# Substitutions in a nanobody against a DUF721 domain-containing protein

The starting design is a 120-residue nanobody (VHH) that sits against a mostly helical surface of its target, a DUF721 domain-containing protein from Schleiferiaceae. All structures and binding outcomes here come from computation, and none has been measured.

Target sequence: MKRKNELSLGEVLQLLKKKYGWGDKMMEVAAKNAWYRILGPVAQNHTINISYERQTLTIHLNSSVLREELWMYKEKLIKAINEEIGQEEIVVKNIVLL

Starting nanobody: QVQLQESGGGLVQAGGSLRLSCAASGSGISKYNFGWYRQAPGKEREFVAGILPRGSTFYADSVKGRFTISRDNDTVYLQMNSLKPEDTAVYYCAADLDLLVLGRREAEYWGQGTQVTVSS

The predicted pose of the binder on its target:
């Protein structure tokens, strides 16, 4: 089946924005949102800073006791985050708790 | 199996204080996560405060700074200060082994509830 040859300039620009800017931002937003949704008040009360880069979610916590508790849950936490995001491919491969 | 019994509810004037207690019984109580939830008439049950086995605490925004959760062996407490009429509800103690459930889902074990009424 032959393709139609034309997309408007606006359509091309929107696709490129999605792929290079909005796509990466959307993955970051999805990972951060999942952290807050699955941990709820625990995350809201104890998260100082959260960042996402190269499939790694880095969370700065205000409690060393909570950090130890969550570290023991690390694999379950990663699984729960990816399930919450709902994408077929893994969005978060690792969690760093500081 | 875990059983939970709340006490300490009652009638109090706005600005006053109450301390709720939750007596927990069963095997392995020290490993459980505990939470307080509340339900006002005609409203959905909402999370109030939680405490993890190693002492980490967390609170709903609406009570942060006014309420304090603590635990002592088999008893969980909720100290409620600066009470407002909006705090009027039945307060429930809840327990679960999985900390991810207290952040997202209803807990496995629940008490029968204790009424807190705050008058103006």
């Amino acid at each position: 089946m032959k393709r139609k040859n034309e997309l408007s300039l606006g359509e091309v620009l929107q696709l490129l924005k999605k792929k290079y800017g909005w796509g990466d931002k959307m993955m970051e937003v999805a990972a951060k949102n999942a952290w807050y949704r699955i941990l709820g008040p625990v995350a809201q009360n104890h998260t100082i800073n959260i960042s996402y880069e190269r499939q790694t979610l880095t969370i700065h916590l205000n409690s060393s006791v909570l950090r130890e508790e969550l570290w023991m849950y690390k694999e379950k936490l990663i699984k729960a985050i990816n399930e919450e995001i709902g994408q077929e491919e893994i969005v978060v491969k690792n969690i760093v708790l500081l | 199996q875990v059983q939970l019994q709340e006490s300490g509810g009652g009638l109090v004037q706005a600005g006053g204080s109450l301390r709720l207690s939750c007596a927990a019984s069963g095997s392995g109580i020290s490993k459980y996560n505990f939470g307080w939830y509340r339900q006002a008439p005609g409203k959905e049950r909402e999370f109030v405060a939680g405490i993890l086995p190693r002492g980490s605490t967390f609170y709903a925004d609406s009570v942060k700074g006014r309420f304090t959760i603590s635990r002592d062996n088999d008893t969980v407490y909720l100290q409620m200060n600066s009470l407002k009429p909006e705090d009027t509800a039945v307060y429930y103690c809840a327990a679960d082994l999985d900390l991810l459930v207290l952040g997202r889902r209803e807990a496995e074990y629940w008490g029968q509830g204790t009424q807190v009424t705050v008058s103006s």

Residues are numbered sequentially along each chain, without an antibody scheme. In the nanobody's CDR2 loop, Leu52 rests against target Glu69, Arg54 forms a salt bridge with target Glu68, and Phe58 covers target Pro41, Val42 and Asn45. Framework Phe47 also meets that proline. In CDR3, Asp98 pairs with target Lys76, Leu99 lies against target Leu70 and Tyr73, and Leu100 and Arg104 touch target Leu39 and Ile38, respectively.

Each variant is compared with its parent, the best design so far.

## p.Pro53Arg, p.Asp98Glu and p.Leu99Tyr

Problem: What happens when CDR2 position 53 and CDR3 positions 98 and 99 all grow?

Solution: Binding is predicted to weaken greatly. In the parent, Pro53 grazes target Glu69, Asp98 makes its salt bridge, and Leu99 meets target Leu70 and Tyr73. The variant cannot be placed reliably. Crowding is plausible, but no single substitution can be blamed.

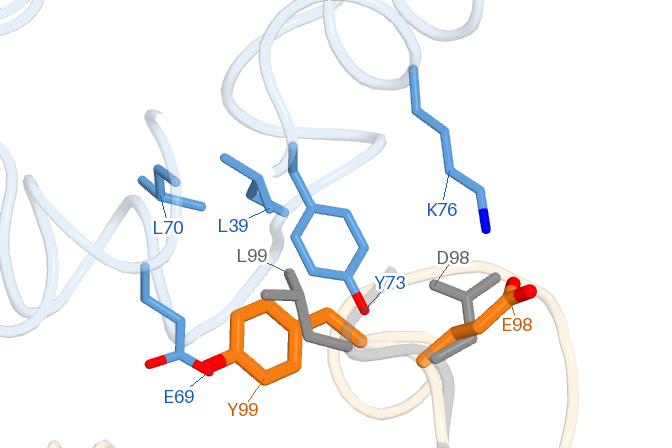
Substitutions p.Leu99Tyr and p.Asp98Glu overlaid on the parent's pose, with old side chains gray, new ones orange, and target Leu39, Glu69, Leu70, Tyr73 and Lys76 blue. Throughout, dashed lines are the polar contacts of just the one model drawn; the discussion ignores those that don't recur across predictions.

## p.Val101Lys

Problem: How does a charged lysine fare in place of CDR3 Val101?

Solution: It is predicted to improve binding and is carried forward. Neither residue touches the target steadily, and Leu99 loses contact with target Leu70, so the contacts do not explain the gain.

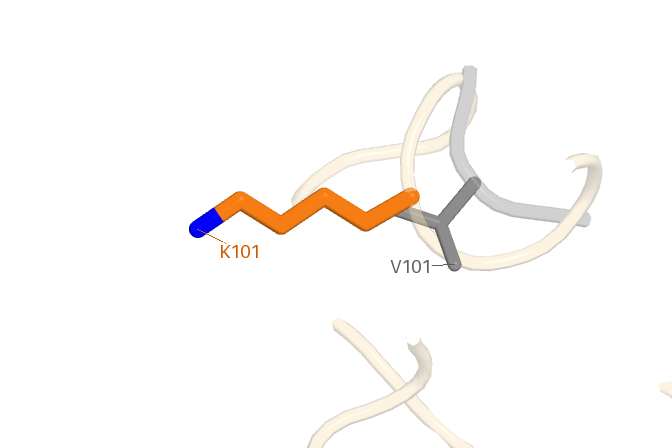
Substitution p.Val101Lys, with no target residue near enough to draw.

## p.Asp98Leu

Problem: What follows when CDR3 Asp98 becomes a nonpolar leucine?

Solution: This is predicted to impair binding severely. Leucine cannot reproduce the salt bridge to target Lys76, and no dependable pose emerges, suggesting that the charge pair anchors the loop.

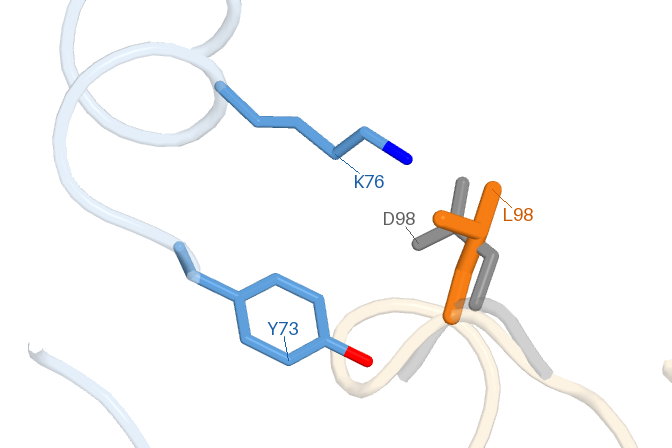
Substitution p.Asp98Leu overlaid on the parent's pose, beside target Tyr73 and Lys76.

## p.Leu52Phe, p.Ser56Arg and p.Tyr59Phe

Problem: How does CDR2 respond to two bulkier residues and removal of a tyrosine hydroxyl?

Solution: Together they are predicted to weaken binding sharply. The parent's Leu52 touches target Glu69, Ser56 hydrogen-bonds to target Leu66 and Glu69, and the Tyr59 backbone bonds to target Asn45. The variant's placement is uncertain; the larger side chains may not fit around that glutamate.

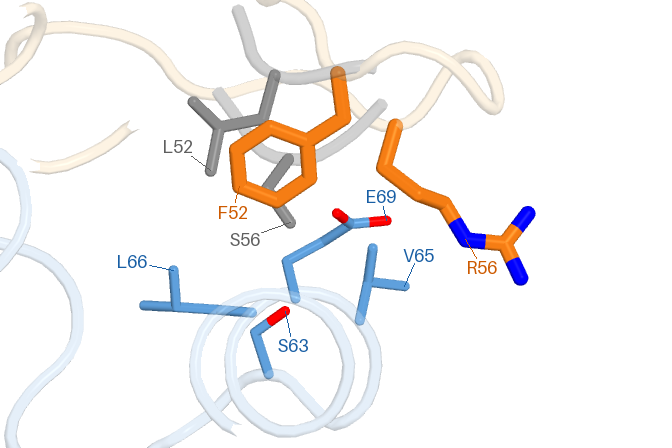
Substitutions p.Ser56Arg and p.Leu52Phe near target Ser63, Val65, Leu66 and Glu69.

## p.Tyr59Ile, p.Leu97Val and p.Leu99Lys

Problem: What comes of isoleucine in CDR2 alongside valine and lysine in CDR3?

Solution: The combination is predicted to impair binding greatly, leaving no reliable pose. In the parent, Tyr59 bonds through its backbone to target Asn45, as Leu97 and Leu99 do to target Tyr73. Leu99 also lies against that ring and target Leu39, where a charge may be unwelcome, though the lysine is not tested alone.

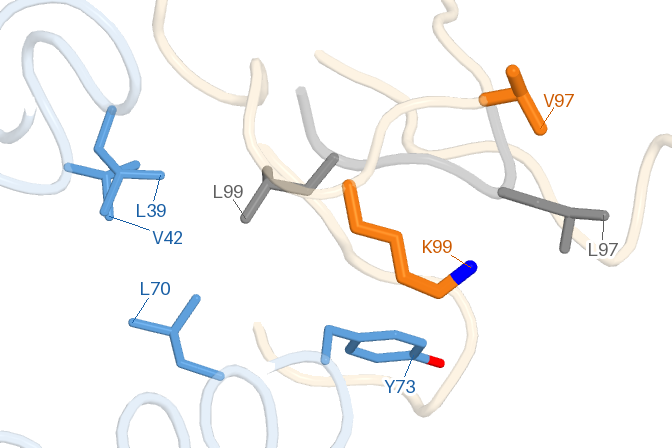
Substitutions p.Leu99Lys and p.Leu97Val near target Leu39, Val42, Leu70 and Tyr73.

## p.Phe58Tyr and p.Tyr59Phe

Problem: What if these neighboring CDR2 aromatics trade places?

Solution: The swap is predicted to strengthen binding, and this variant becomes the parent. Ring 58 still covers target Pro41, Val42 and Asn45, and backbone 59 still bonds to that asparagine. These unchanged contacts leave the gain unexplained, and neither substitution can take sole credit.

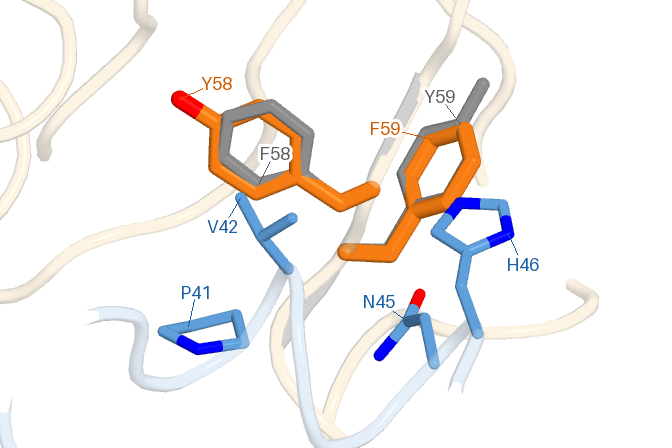
Substitutions p.Phe58Tyr and p.Tyr59Phe beside target Pro41, Val42, Asn45 and His46.

## p.Asn33Ser, p.Leu97Phe and p.Leu100Lys

Problem: What results from shortening CDR1 Asn33 while adding a ring and a charge to CDR3?

Solution: Binding is predicted to weaken drastically. The parent's Asn33 and Leu97 backbone both hydrogen-bond to target Tyr73, while Leu100 leans on target Lys76. The variant has no trustworthy pose. Serine may fall short of the tyrosine, or the two lysines may repel.

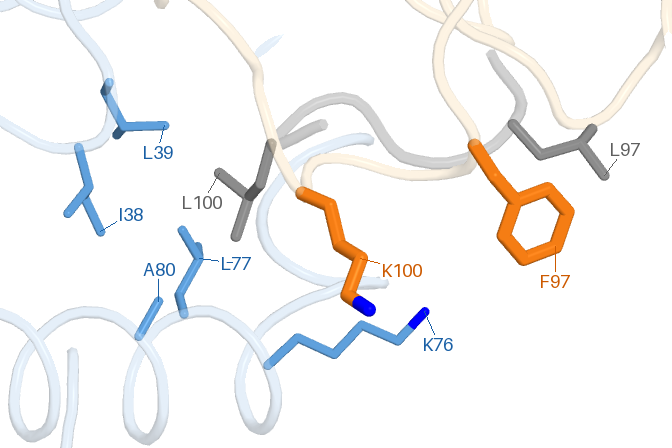
Substitutions p.Leu100Lys and p.Leu97Phe with target Ile38, Leu39, Lys76, Leu77 and Ala80.

## p.Leu52Val

Problem: Does trimming CDR2 Leu52 to valine matter?

Solution: It is predicted to impair binding severely. Leucine rests against target Glu69, whereas the valine variant cannot be positioned with confidence. The shorter side chain, branched nearer the backbone, probably lacks the necessary reach or shape.

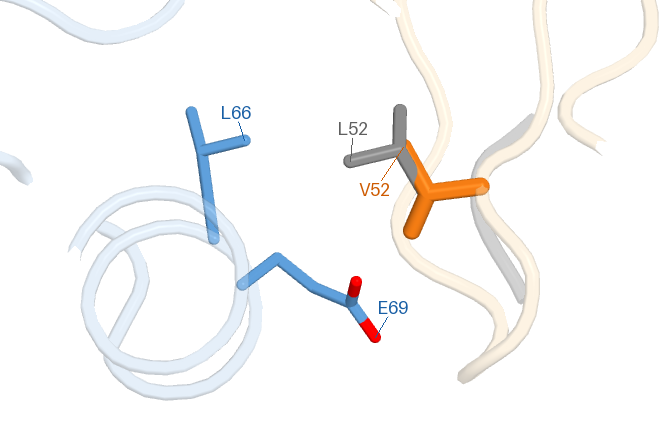
Substitution p.Leu52Val beside target Leu66 and Glu69.

## p.Leu99Ile

Problem: How does CDR3 Leu99 compare with its isomer?

Solution: Isoleucine is predicted to weaken binding. It trades target Val42 for Leu39 and still touches target Tyr73, but the hydrogen bonds to that tyrosine from backbone 99 and Asn33 disappear. New contacts, Leu100 with target Ile38 and an Arg104 salt bridge to target Glu84, apparently do not compensate.

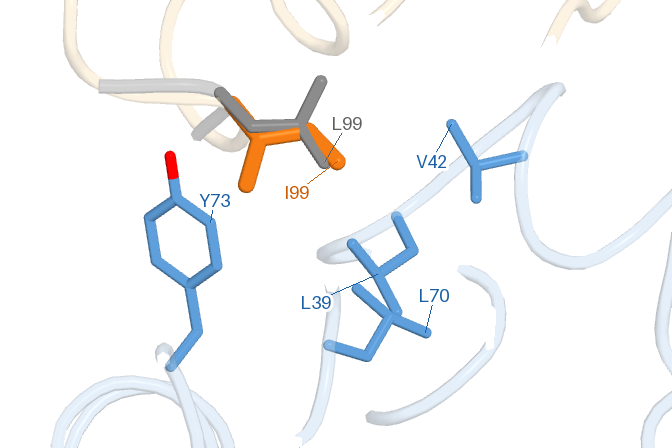
Substitution p.Leu99Ile among target Leu39, Val42, Leu70 and Tyr73.

## p.Asp98Glu

Problem: What if CDR3 position 98 keeps its charge but lengthens by one carbon?

Solution: This is predicted to impair binding greatly. The salt bridge to target Lys76 dwindles to a glancing contact. Asn33 and Leu99 lose their hydrogen bonds to target Tyr73, although Leu99 gains target Leu39 and Leu100 gains target Ile38. Together with p.Asp98Leu, this suggests that both charge and length matter.

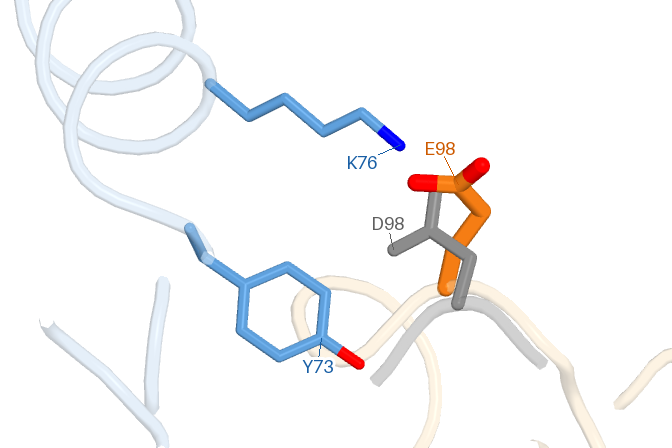
Substitution p.Asp98Glu beside target Tyr73 and Lys76.

## p.Leu97Ile

Problem: What does isoleucine do at CDR3 position 97?

Solution: Predicted binding is essentially unchanged, so the parent stays. Both residues bond to target Tyr73 through the backbone, which probably makes side-chain branching less important here.

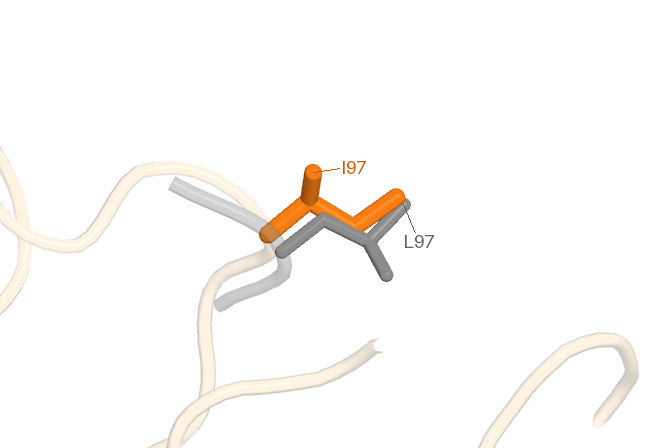
Substitution p.Leu97Ile, with no target residue within drawing range.

## p.Arg54Lys, p.Gly55Tyr and p.Tyr58Thr

Problem: How does CDR2 fare with lysine at 54, a ring added at 55 and one removed at 58?

Solution: These substitutions are predicted to weaken binding sharply, and the pose becomes uncertain. In the parent, Arg54 pairs with target Glu68, Gly55 brushes target Glu69, and Tyr58 covers target Pro41, Val42 and Asn45. Losing that aromatic cover or glycine's flexibility could be responsible, but their effects cannot be separated.

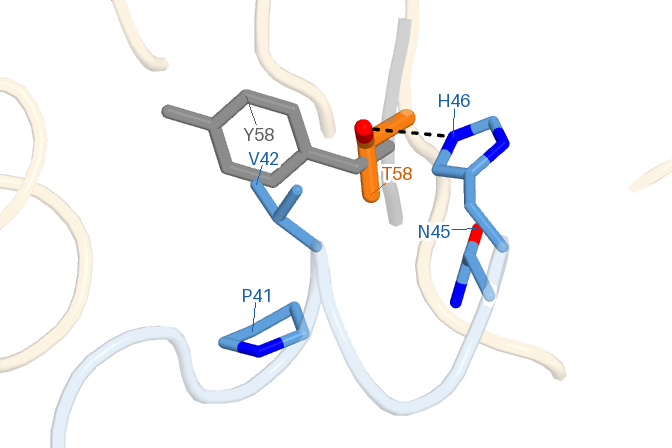
Substitution p.Tyr58Thr near target Pro41, Val42, Asn45 and His46.

## p.Tyr58Phe, p.Gly103Leu and p.Arg105Asn

Problem: What happens when CDR2 regains Phe58 while CDR3 takes leucine and asparagine?

Solution: The set is predicted to improve binding greatly and is carried forward. Gly103 has no steady contact, but Leu103 reaches target Leu39, Pro41 and Val42, and Leu100 gains target Ile38. Position 58 keeps its partners, while 105 has no lasting ones before or after. Burying the nonpolar patch under Leu103 is a plausible cause, though no variant isolates it.

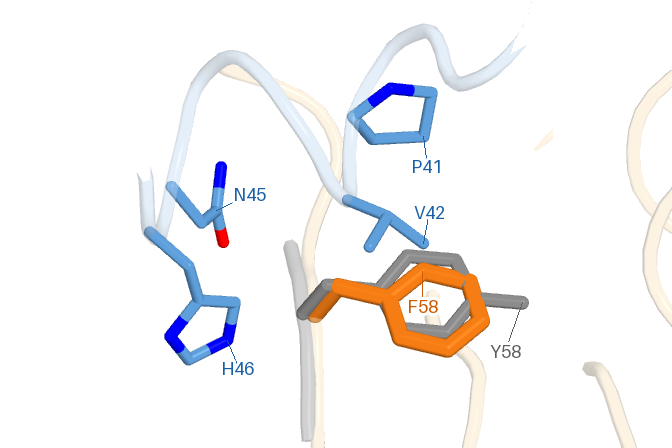
Substitution p.Tyr58Phe near target Pro41, Val42, Asn45 and His46.

## p.Leu99Phe

Problem: How does an aromatic ring fare at CDR3 position 99?

Solution: It is predicted to impair binding. Phenylalanine touches target Leu39 and Leu70 as well as Tyr73, but loses the backbone hydrogen bond to that tyrosine, and Leu100 leaves target Ile38. The extra bulk may displace the loop.

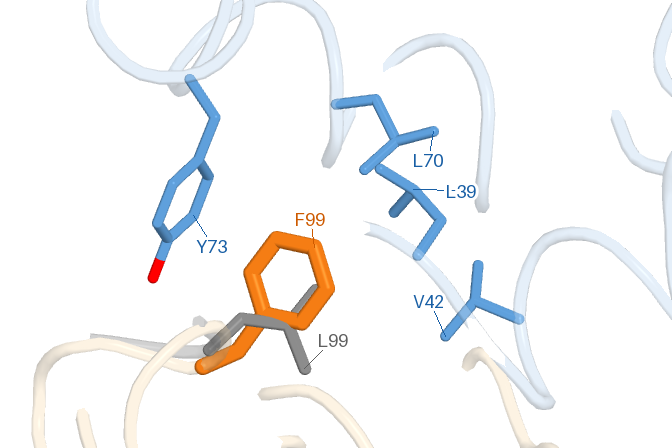
Substitution p.Leu99Phe among target Leu39, Val42, Leu70 and Tyr73.

## p.Pro53Ser and p.Leu99Ile

Problem: What follows from pairing a CDR2 serine with isoleucine at 99?

Solution: The pair is predicted to weaken binding. Ser53 makes a backbone hydrogen bond to target Glu69, which proline only grazes. However, Ile99 touches target Tyr73 without leucine's backbone bond, and Leu100 loses target Ile38. The earlier result for p.Leu99Ile alone makes it the likelier cause.

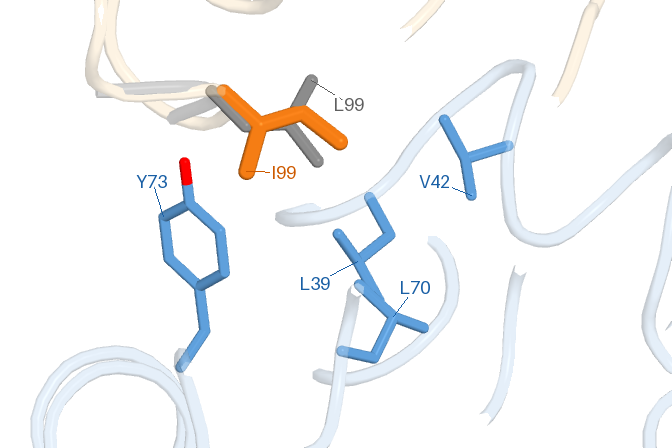
Substitution p.Leu99Ile with target Leu39, Val42, Leu70 and Tyr73.

## p.Arg54Leu

Problem: What if CDR2 Arg54 gives way to uncharged leucine?

Solution: Binding is predicted to stay about the same, and the parent is retained. The salt bridge to target Glu68 goes, but leucine lies against target Glu68 and Glu69 and keeps the backbone bond to the latter. Packing may offset the lost charge pair.

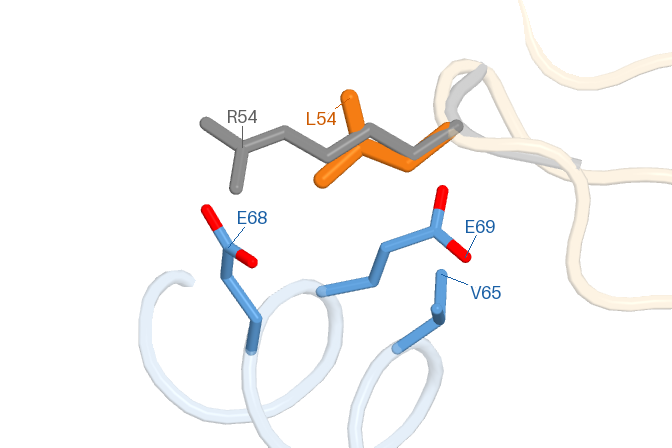
Substitution p.Arg54Leu beside target Val65, Glu68 and Glu69.

## p.Ile29Val and p.Arg54Leu

Problem: How does the same leucine fare alongside a smaller CDR1 residue?

Solution: Again, predicted binding hardly changes, and neither substitution is kept. Neither isoleucine nor valine at 29 contacts the target steadily. Leu54 once more exchanges the salt bridge for packing, while Leu100 loses target Ile38 at no evident cost.

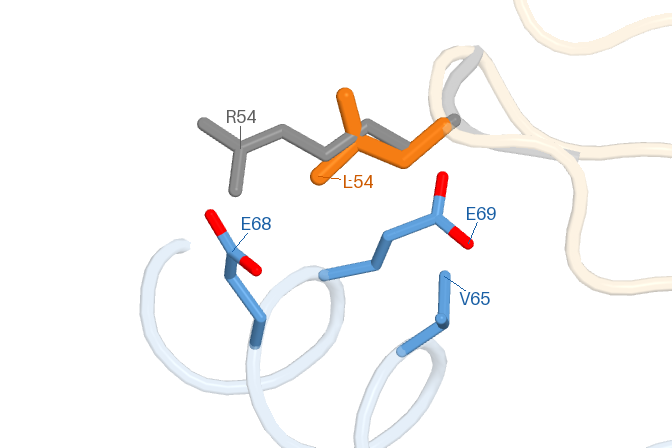
Substitution p.Arg54Leu with target Val65, Glu68 and Glu69.

## The final design and what the target wants

The best design overall carries p.Tyr59Phe, p.Val101Lys, p.Gly103Leu and p.Arg105Asn, with position 58 back at phenylalanine. Together, these are predicted to strengthen binding greatly over the start.

Final nanobody: QVQLQESGGGLVQAGGSLRLSCAASGSGISKYNFGWYRQAPGKEREFVAGILPRGSTFFADSVKGRFTISRDNDTVYLQMNSLKPEDTAVYYCAADLDLLKLLRNEAEYWGQGTQVTVSS

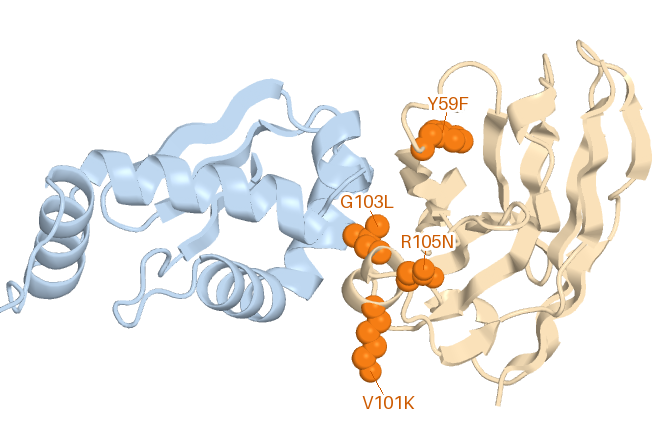
The final complex, with the target pale blue, the nanobody pale orange and side chains that differ from the start as orange spheres.

In CDR3, the predictions favor a short acidic side chain, Asp98, facing target Lys76, and Leu99 against target Tyr73. That tyrosine also hydrogen-bonds with the nanobody's Asn33 and backbones 97 and 99. In CDR2, they favor Leu52 against target Glu69, where the small, polar Ser56 also bonds. The best design covers target Pro41 and Val42 with an aromatic residue at 58 and leucine at 103, although the evidence for positions 33, 56, 58 and 103 comes only from combined substitutions.

Isoleucine at 97 and leucine at 54, which preserve their backbone bonds, appear tolerated, and lysine is preferred to valine at 101 for unclear reasons. The predictions argue against shortening Leu52, lengthening or neutralizing Asp98, and reshaping Leu99, even when the replacement looks conservative or adds contacts.